# Fitting an Antibody to the Helices of a Fis-like Protein

The site on this putative Fis-like DNA-binding protein from *Spiribacter* poses a problem of mixed chemistry. Its helices display methionine, tyrosine and small aliphatic side chains beside arginine and glutamate, and a nearby loop ends in acidic residues. A binder must cover the nonpolar patches without depriving the charged groups of water or a polar partner.

Target sequence: MEDESAPERASVGPIRACVHDTVTAYFQHLDGQASHDLHRMVIEQAEAPLLEVVMRECAGNQTRAAAALGINRGTLRKKLRQYGLED

Starting antibody Fv: VH: QVQLQESGPGLVKPSETLSLTCTVSGGSVSSSDYFWGWIRQPPGKGLEWIGSILLVVFTNYNPSLKSRVTISVDTSKNQFSLKMNSMTAADTAVYYCARARRPGDRGLFLVGLAYLDYWGQGTLVTVSS VL: QSALTQPPSVSGAPGQRVAISCTGSSANIGRRNNVHWYQQLPRTAPKLLIYGNSKRASGVPDRFSGSQSGTSASLVITGLQPEDEADYFCQSNERVTDPVVFGTGTKVTVL

The predicted pose of the binder on its target:
Amino acid sequence: MEDESAPERASVGPIRACVHDTVTAYFQHLDGQASHDLHRMVIEQAEAPLLEVVMRECAGNQTRAAAALGINRGTLRKKLRQYGLED
Amino acid sequence: QVQLQESGPGLVKPSETLSLTCTVSGGSVSSSDYFWGWIRQPPGKGLEWIGSILLVVFTNYNPSLKSRVTISVDTSKNQFSLKMNSMTAADTAVYYCARARRPGDRGLFLVGLAYLDYWGQGTLVTVSS
Amino acid sequence: QSALTQPPSVSGAPGQRVAISCTGSSANIGRRNNVHWYQQLPRTAPKLLIYGNSKRASGVPDRFSGSQSGTSASLVITGLQPEDEADYFCQSNERVTDPVVFGTGTKVTVL
């Protein structure tokens, strides 16, 4: 017989909590309106800083950054252009 | 034709919190097309961007002010607000609210290319005992 | 915070041409369509004058024009009028995640 007293649930990781709380607050403030841009907005808010930091840590080396991100180098270059991070 | 009007106290004591509200008419603060921003100008000096808010919840702040600034939206009153903690004499300025236009029809939901197409009249906030 | 650099003042007689420079970097002014200009008449709020380097805002006379080359931008006023006496600010944005940055401001005096 195994008795486990669950501690107060620890917060989920910071990225998951941020997205959950932000989107929850968005719908609470939406006042009955729907937005058709929510997916793109949330993804761009996360993806831009991800690319910026990884590129800085890789000293601008796109081959190393693409490997670290787990994406194709051509895909990385397209995203960098989209976000204005090409320098 | 969008109009913006600042309201709030003209005098704030040192170390206290400034609270300003911008009332928007002729448009919606929850529109996905616009950021809603705060800018300040010390008397006789230049303009300093404080921060902006998009879609009620997506804030972007001037890094030098970020630790003391909160921008929020009240959709029921069609208003957005600025709170700035720990005011000092250096914070004495005219405070403006403004609408920032998102560039292009397929532009990013970031402040990247935004420009300020409508401004409020401004309200002087003096920090003194 | 770094600001975009503008001359503190320029002057001209009525009818003359004045130019106001705005100097930044490849990360802000050197990006596509990323320079905007505001006119601030005495004791008034700023007003959008030029956006996207060179496009005039609604109601702005065609004697106002903007341009961008390299890491600098320029606002030109031709046919200078007494009512053009004002402060002028350029604005750009650093990268997509960085803050809005204003220029240091230029006072235009009409002699």

The prefixes H: and L: mark the antibody's heavy and light chains, numbered sequentially along each chain rather than by an antibody convention. Residues without a prefix belong to the target. Every structure and outcome here comes from computation, and none from measurement. Each variant is compared with the parent sequence, the best design up to that point.

In the starting model, the heavy-chain loop CDR-H2 lies across Thr22, Ala25, Tyr26, His29 and Met41. CDR-H3 reaches from Asp37 to Gln45 and over to Tyr83, while the light-chain loop CDR-L3 meets Glu52, Tyr83, Leu85 and Asp87.

## 1. H:Asp105, H:Leu108 and L:Glu94

Changing H:Asp105 to Trp, H:Leu108 to Pro and L:Glu94 to Asn is predicted to reduce affinity for the target. In the parent, H:Leu108 rests on Tyr83, and neither acidic residue makes a lasting contact. Proline restricts the CDR-H3 backbone and tryptophan adds bulk, but the variant has no reliable pose from which to assign a cause. The parent stays.

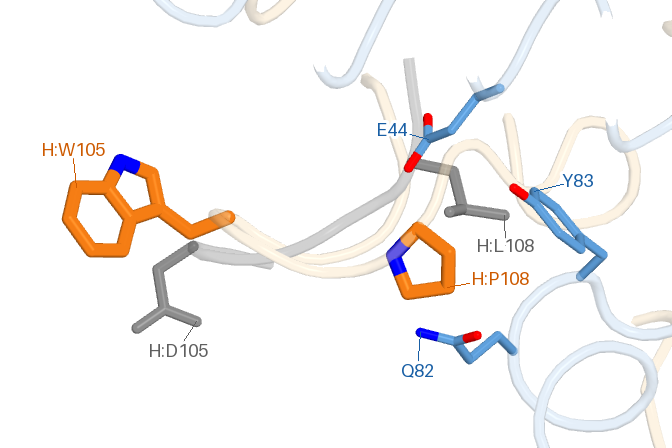
H:Leu108 to Pro and H:Asp105 to Trp near Glu44, Gln82 and Tyr83, with old side chains in gray, new ones in orange and target residues in blue. Only one of the repeated predictions is pictured each time, with dashes for its possible hydrogen bonds; the text follows the consensus of the predictions, so the two can differ.

## 2. H:Leu108, H:Phe109 and L:Arg95

With H:Leu108 to Ala, H:Phe109 to Glu and L:Arg95 to Gly, the variant may well bind about as tightly as the parent sequence, according to the prediction. The parent's H:Phe109 packs against Asp37, Arg40 and Met41, and its backbone hydrogen-bonds to Glu44 and Gln45. L:Arg95 lies on Leu85 and forms a salt bridge with Asp87.

These contacts do not explain why losing such side chains costs so little. The variant cannot be placed with confidence, so the tie is weak evidence that they are dispensable. The changes are not kept.

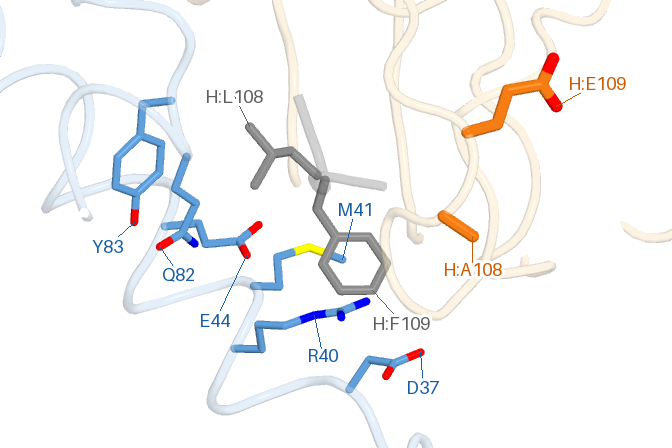
H:Phe109 to Glu and H:Leu108 to Ala, laid onto the parent's pose, with Asp37, Arg40, Met41, Glu44, Gln82 and Tyr83.

## 3. H:Arg106 and H:Leu108

Following H:Arg106 to Lys and H:Leu108 to Ala, the antibody is expected to bind about as tightly as before. Position H:106, previously without a steady partner, makes a backbone hydrogen bond to Arg40. The alanine gives up leucine's packing on Tyr83 and only grazes Glu44 and Gln82. Gain and loss may cancel, and the parent is retained.

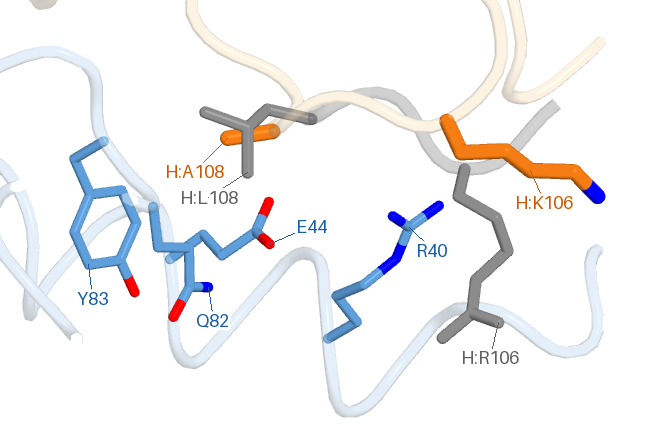
H:Leu108 to Ala and H:Arg106 to Lys beside Arg40, Glu44, Gln82 and Tyr83.

## 4. H:Arg106 and H:Gly107

Binding under H:Arg106 to Asp and H:Gly107 to Ala is predicted to be roughly preserved. Aspartate could complement Arg40, but it merely brushes that residue. The alanine turns glycine's glancing contact with Arg40 into a backbone hydrogen bond, and L:Arg31 gains a salt bridge with Asp87. Exposed polar pairs compete with water, which may be why they bring no clear benefit. Neither change is adopted.

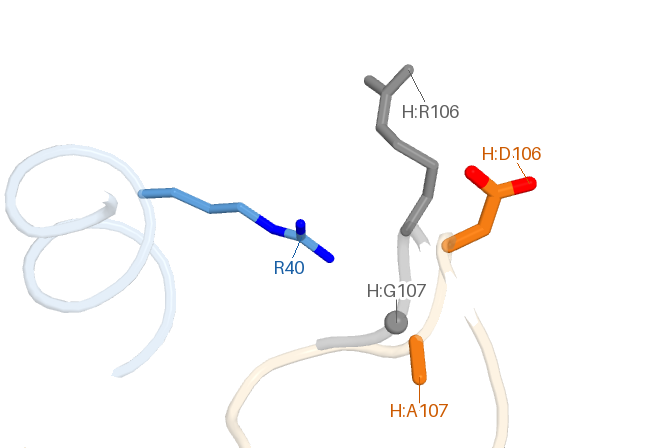
H:Gly107 to Ala and H:Arg106 to Asp next to Arg40.

## 5. H:Leu55 and L:Glu94

The combination of H:Leu55 to Ala and L:Glu94 to Asn is computed to be favorable for binding. Alanine packs on Tyr26 and Met41 just as leucine does, and H:Ser32 of CDR-H1 now reaches Met41. A smaller side chain plausibly lets the neighboring loops settle closer to the helices. L:94 has no steady contact in either form, although removing its charge could matter near an acidic surface. The two contributions cannot be separated, and both changes enter the parent sequence.

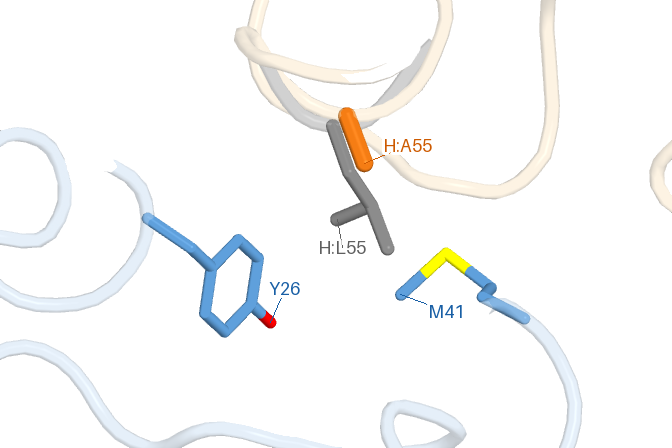
H:Leu55 to Ala against Tyr26 and Met41.

## 6. H:Leu108 and L:Pro99

The substitutions H:Leu108 to Pro and L:Pro99 to Gly are predicted to reduce affinity greatly. H:Leu108 covers Glu44 and Tyr83 in this parent, while L:Pro99 has no steady target contact. One change stiffens CDR-H3 and the other loosens CDR-L3, so loop shape may be involved, but no dependable pose is available to show it. The variant is set aside.

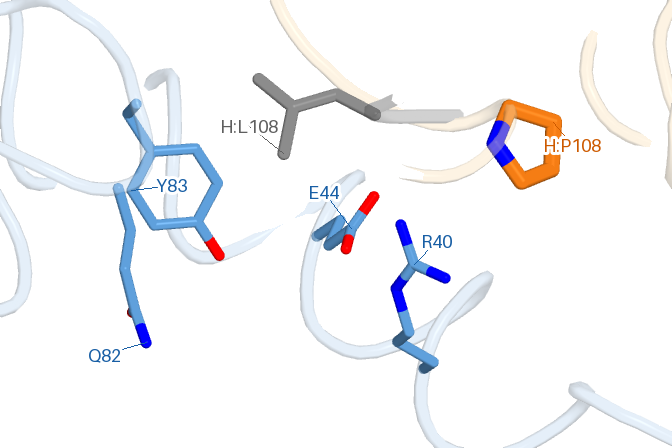
H:Leu108 to Pro, laid onto the parent's pose, with Arg40, Glu44, Gln82 and Tyr83.

## 7. H:Ser32 and H:Val56

A variant carrying H:Ser32 to Gly and H:Val56 to Arg may well bind far less tightly, judging by the model. The parent's serine touches Met41 and its valine packs on His29. Glycine removes one packing side chain, and arginine replaces the other with a long, charged one. Either could spoil the fit, though the variant's placement is too uncertain to tell. The parent stands.

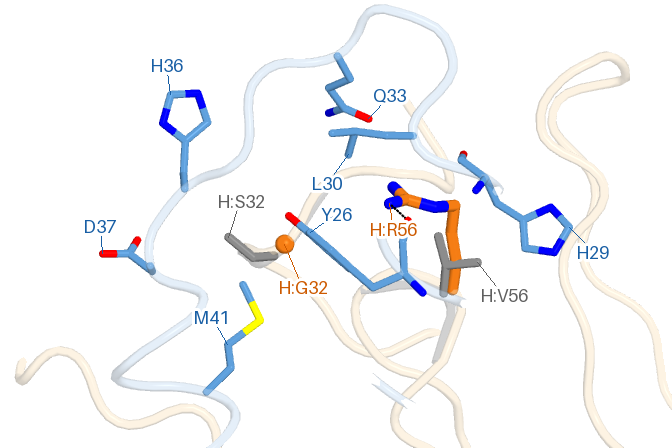
H:Val56 to Arg and H:Ser32 to Gly near Tyr26, His29, Gln33, Asp37 and Met41.

## 8. H:Leu54 and H:Phe58

After H:Leu54 to Gly and H:Phe58 to Tyr, the antibody is expected to bind much less tightly. Both parent residues pack on Met41, and H:Phe58 also meets Thr22, Val42 and Gln45. No convincing complex emerges. Glycine presumably leaves a gap over the methionine, and tyrosine's hydroxyl may lack room or a partner. Both changes are discarded.

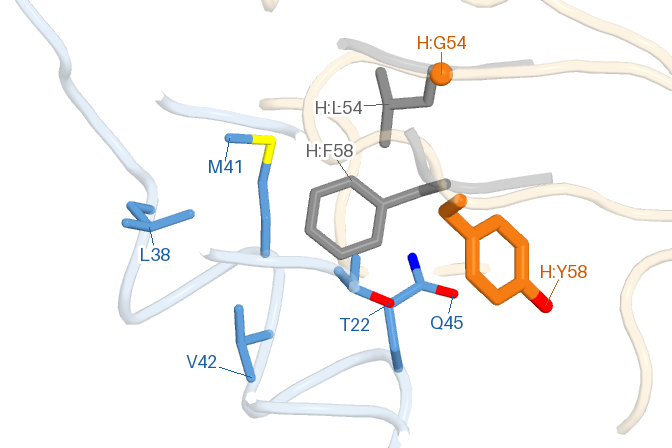
H:Phe58 to Tyr and H:Leu54 to Gly, laid onto the parent's pose, with Thr22, Leu38, Met41, Val42 and Gln45.

## 9. H:Val57 and L:Thr97

With H:Val57 to Met and L:Thr97 to Ile, predicted binding is impaired. Methionine keeps valine's contacts with Thr22 and Tyr26 but trades Ala25 for Leu38. L:Thr97 packs on Ala48 and Pro49 and hydrogen-bonds to Glu52, whereas isoleucine, lacking a hydroxyl, retains only Pro49. New packing of H:Val56 on Tyr26 and L:Val96 on Ala48 apparently fails to compensate. The parent is unchanged.

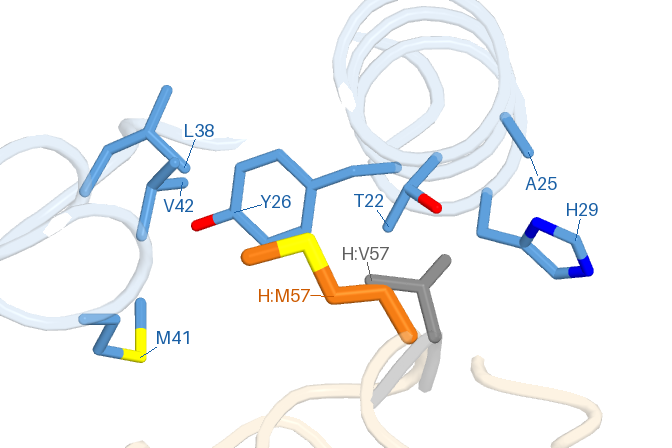
H:Val57 to Met among Thr22, Ala25, Tyr26, Leu38 and Met41.

## 10. H:Ala55 and L:Thr97

Pairing H:Ala55 to Leu with L:Thr97 to Tyr is computed to be unfavorable for binding. The restored leucine still touches Tyr26 and Met41, but H:Ser32 loses Met41, consistent with leucine acting as a spacer. Tyrosine contacts Pro49 while losing Ala48 and the bond to Glu52, so a hydroxyl on a longer side chain seems a poor substitute for threonine's. H:Arg102 also moves away from the like-charged Arg40, yet the balance remains adverse and the parent stays.

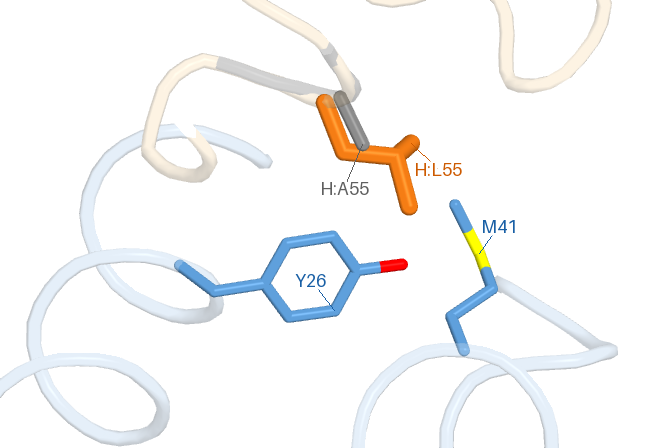
H:Ala55 to Leu against Tyr26 and Met41.

## 11. H:Val57 and H:Phe109

Substituting H:Val57 to Ile and H:Phe109 to Leu sharply reduces predicted affinity. Both changes preserve nonpolar character but alter shape. Isoleucine may crowd valine's place against Thr22, Ala25 and Tyr26, and leucine lacks the flat ring that lies along Asp37, Arg40 and Met41. Without a trustworthy pose these remain conjectures. Neither change is kept.

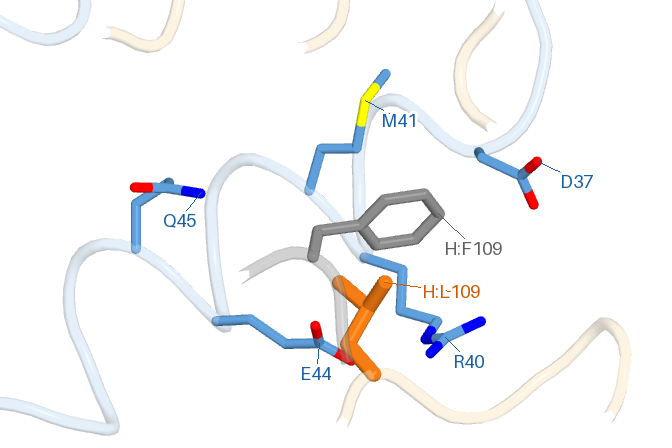
H:Phe109 to Leu, laid onto the parent's pose, with Asp37, Arg40, Met41, Glu44 and Gln45.

## 12. H:Arg102 and H:Phe109

The variant with H:Arg102 to Gly and H:Phe109 to Tyr may well bind far less tightly, the calculation suggests. Glycine removes a positive charge near Arg40, which ought to help, but it also makes CDR-H3 more flexible. Tyrosine adds a hydroxyl to the ring beside Asp37, Arg40 and Met41. The complex is not modelled reliably, and the tie in variant 2 cautions against blaming H:109 alone. The parent is retained.

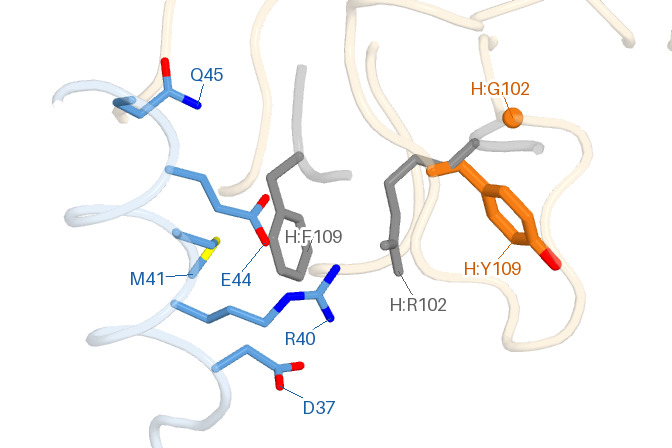
H:Phe109 to Tyr and H:Arg102 to Gly, laid onto the parent's pose, with Asp37, Arg40, Met41, Glu44 and Gln45.

## 13. H:Ser30, H:Phe58 and L:Arg31

Following H:Ser30 to Gly, H:Phe58 to Val and L:Arg31 to Leu, the antibody is expected to bind much more weakly. In the parent, H:Ser30 only skims Gln33, and L:Arg31 lightly touches Gly84 and Asp87. H:Phe58 is the likeliest source of the loss, since valine can hardly span Thr22, Met41, Val42 and Gln45. The variant has no well-defined pose to confirm this and is dropped.

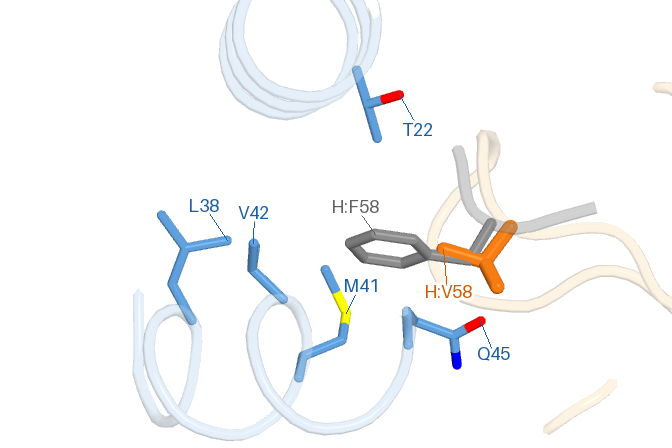
H:Phe58 to Val near Thr22, Leu38, Met41, Val42 and Gln45.

## 14. H:Asp105 and H:Leu108

Under H:Asp105 to Trp and H:Leu108 to Pro, predicted binding is improved. Proline keeps the packing on Tyr83 but loses Glu44, and tryptophan, like aspartate, finds no steady partner. L:Val96 gains contacts with Pro49 and Glu52, while H:Asp33 comes close to the like-charged Asp37. These contacts explain little, and the benefit may lie in the shape of CDR-H3. Both changes are carried forward.

This sequence differs from variant 1 only by H:Leu55 to Ala. The success of the CDR-H3 changes therefore appears to depend on the fit of another loop.

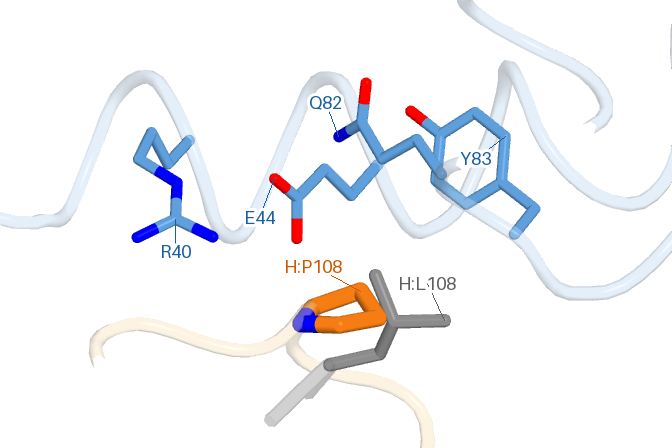
H:Leu108 to Pro beside Arg40, Glu44, Gln82 and Tyr83.

## 15. H:Gly107, L:Asn93 and L:Pro99

The set H:Gly107 to Val, L:Asn93 to Ser and L:Pro99 to Gly is predicted to be favorable for binding. Valine keeps glycine's backbone hydrogen bond to Arg40, and neither light-chain position has a steady contact before or after. H:Trp105 takes over a backbone bond to Arg40 from H:Arg106, and H:Pro108 adds Gln82. L:Arg95 loses its packing on Glu52, and L:Val96 leaves Pro49.

The gain probably reflects a readjustment of the loops, and all three changes are kept. H:Pro108 and L:Gly99, which fare badly together in variant 6, are accommodated in this setting.

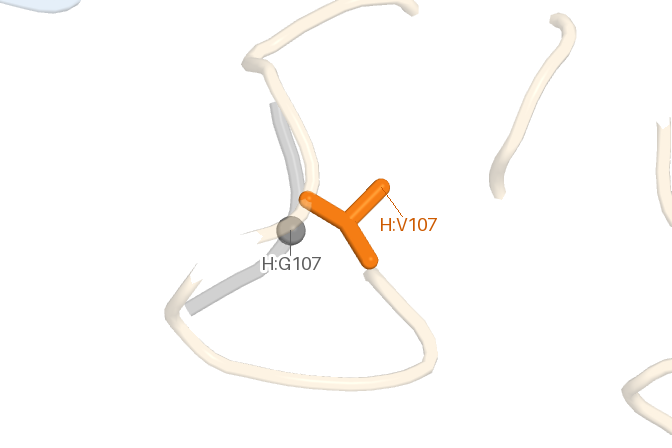
H:Gly107 to Val, with no target residue close enough to be drawn.

## The resulting design

Variant 15 is the best design overall, combining its own changes with those of variants 5 and 14. It is predicted to bind far better than the starting antibody, although its modelled interface is only moderately certain.

Final sequence: VH: QVQLQESGPGLVKPSETLSLTCTVSGGSVSSSDYFWGWIRQPPGKGLEWIGSILAVVFTNYNPSLKSRVTISVDTSKNQFSLKMNSMTAADTAVYYCARARRPGWRVPFLVGLAYLDYWGQGTLVTVSS VL: QSALTQPPSVSGAPGQRVAISCTGSSANIGRRNNVHWYQQLPRTAPKLLIYGNSKRASGVPDRFSGSQSGTSASLVITGLQPEDEADYFCQSSNRVTDGVVFGTGTKVTVL

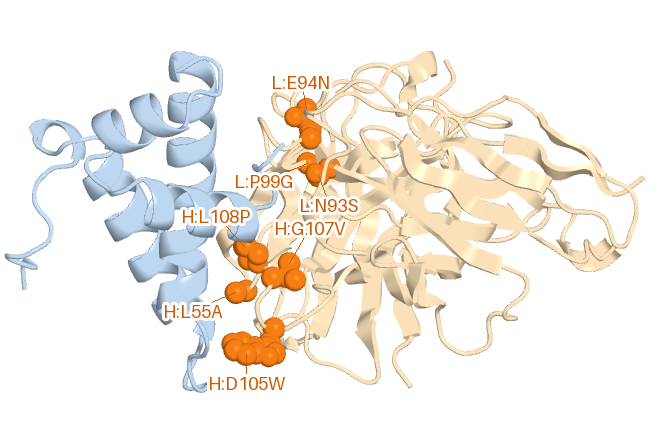
The whole final complex, with the target in pale blue, the antibody in pale orange and side chains that differ from the start as orange spheres.

## What the target wants from a binder

The predictions favor close nonpolar packing around Met41 and Tyr26. H:Leu54 and H:Phe58 cover Met41, compact valines at H:56 and H:57 meet His29 and the Thr22 to Tyr26 stretch, and a small H:Ala55 appears to leave room for H:Ser32, which also hydrogen-bonds to Asp37.

Around Arg40, they favor backbone hydrogen bonds from H:Trp105 and H:Val107, together with the ring of H:Phe109, whose backbone engages Glu44 and Gln45. H:Pro108 and H:Leu110 provide nonpolar cover for Tyr83. At the acidic edge, the best design retains L:Arg95 paired with Asp87, L:Val96 against Glu52 and a small polar threonine at L:97.

The predictions argue against added bulk at H:55, H:57 or L:97, charge at H:56, glycine at H:32 or H:54, and replacement of either interface phenylalanine in the improved background. Like charges persist near Asp37, Arg40 and Arg81, with no demonstrated gain from removing them. Because every variant combines changes, these preferences are inferences, and loop substitutions are best judged in the sequence that will carry them.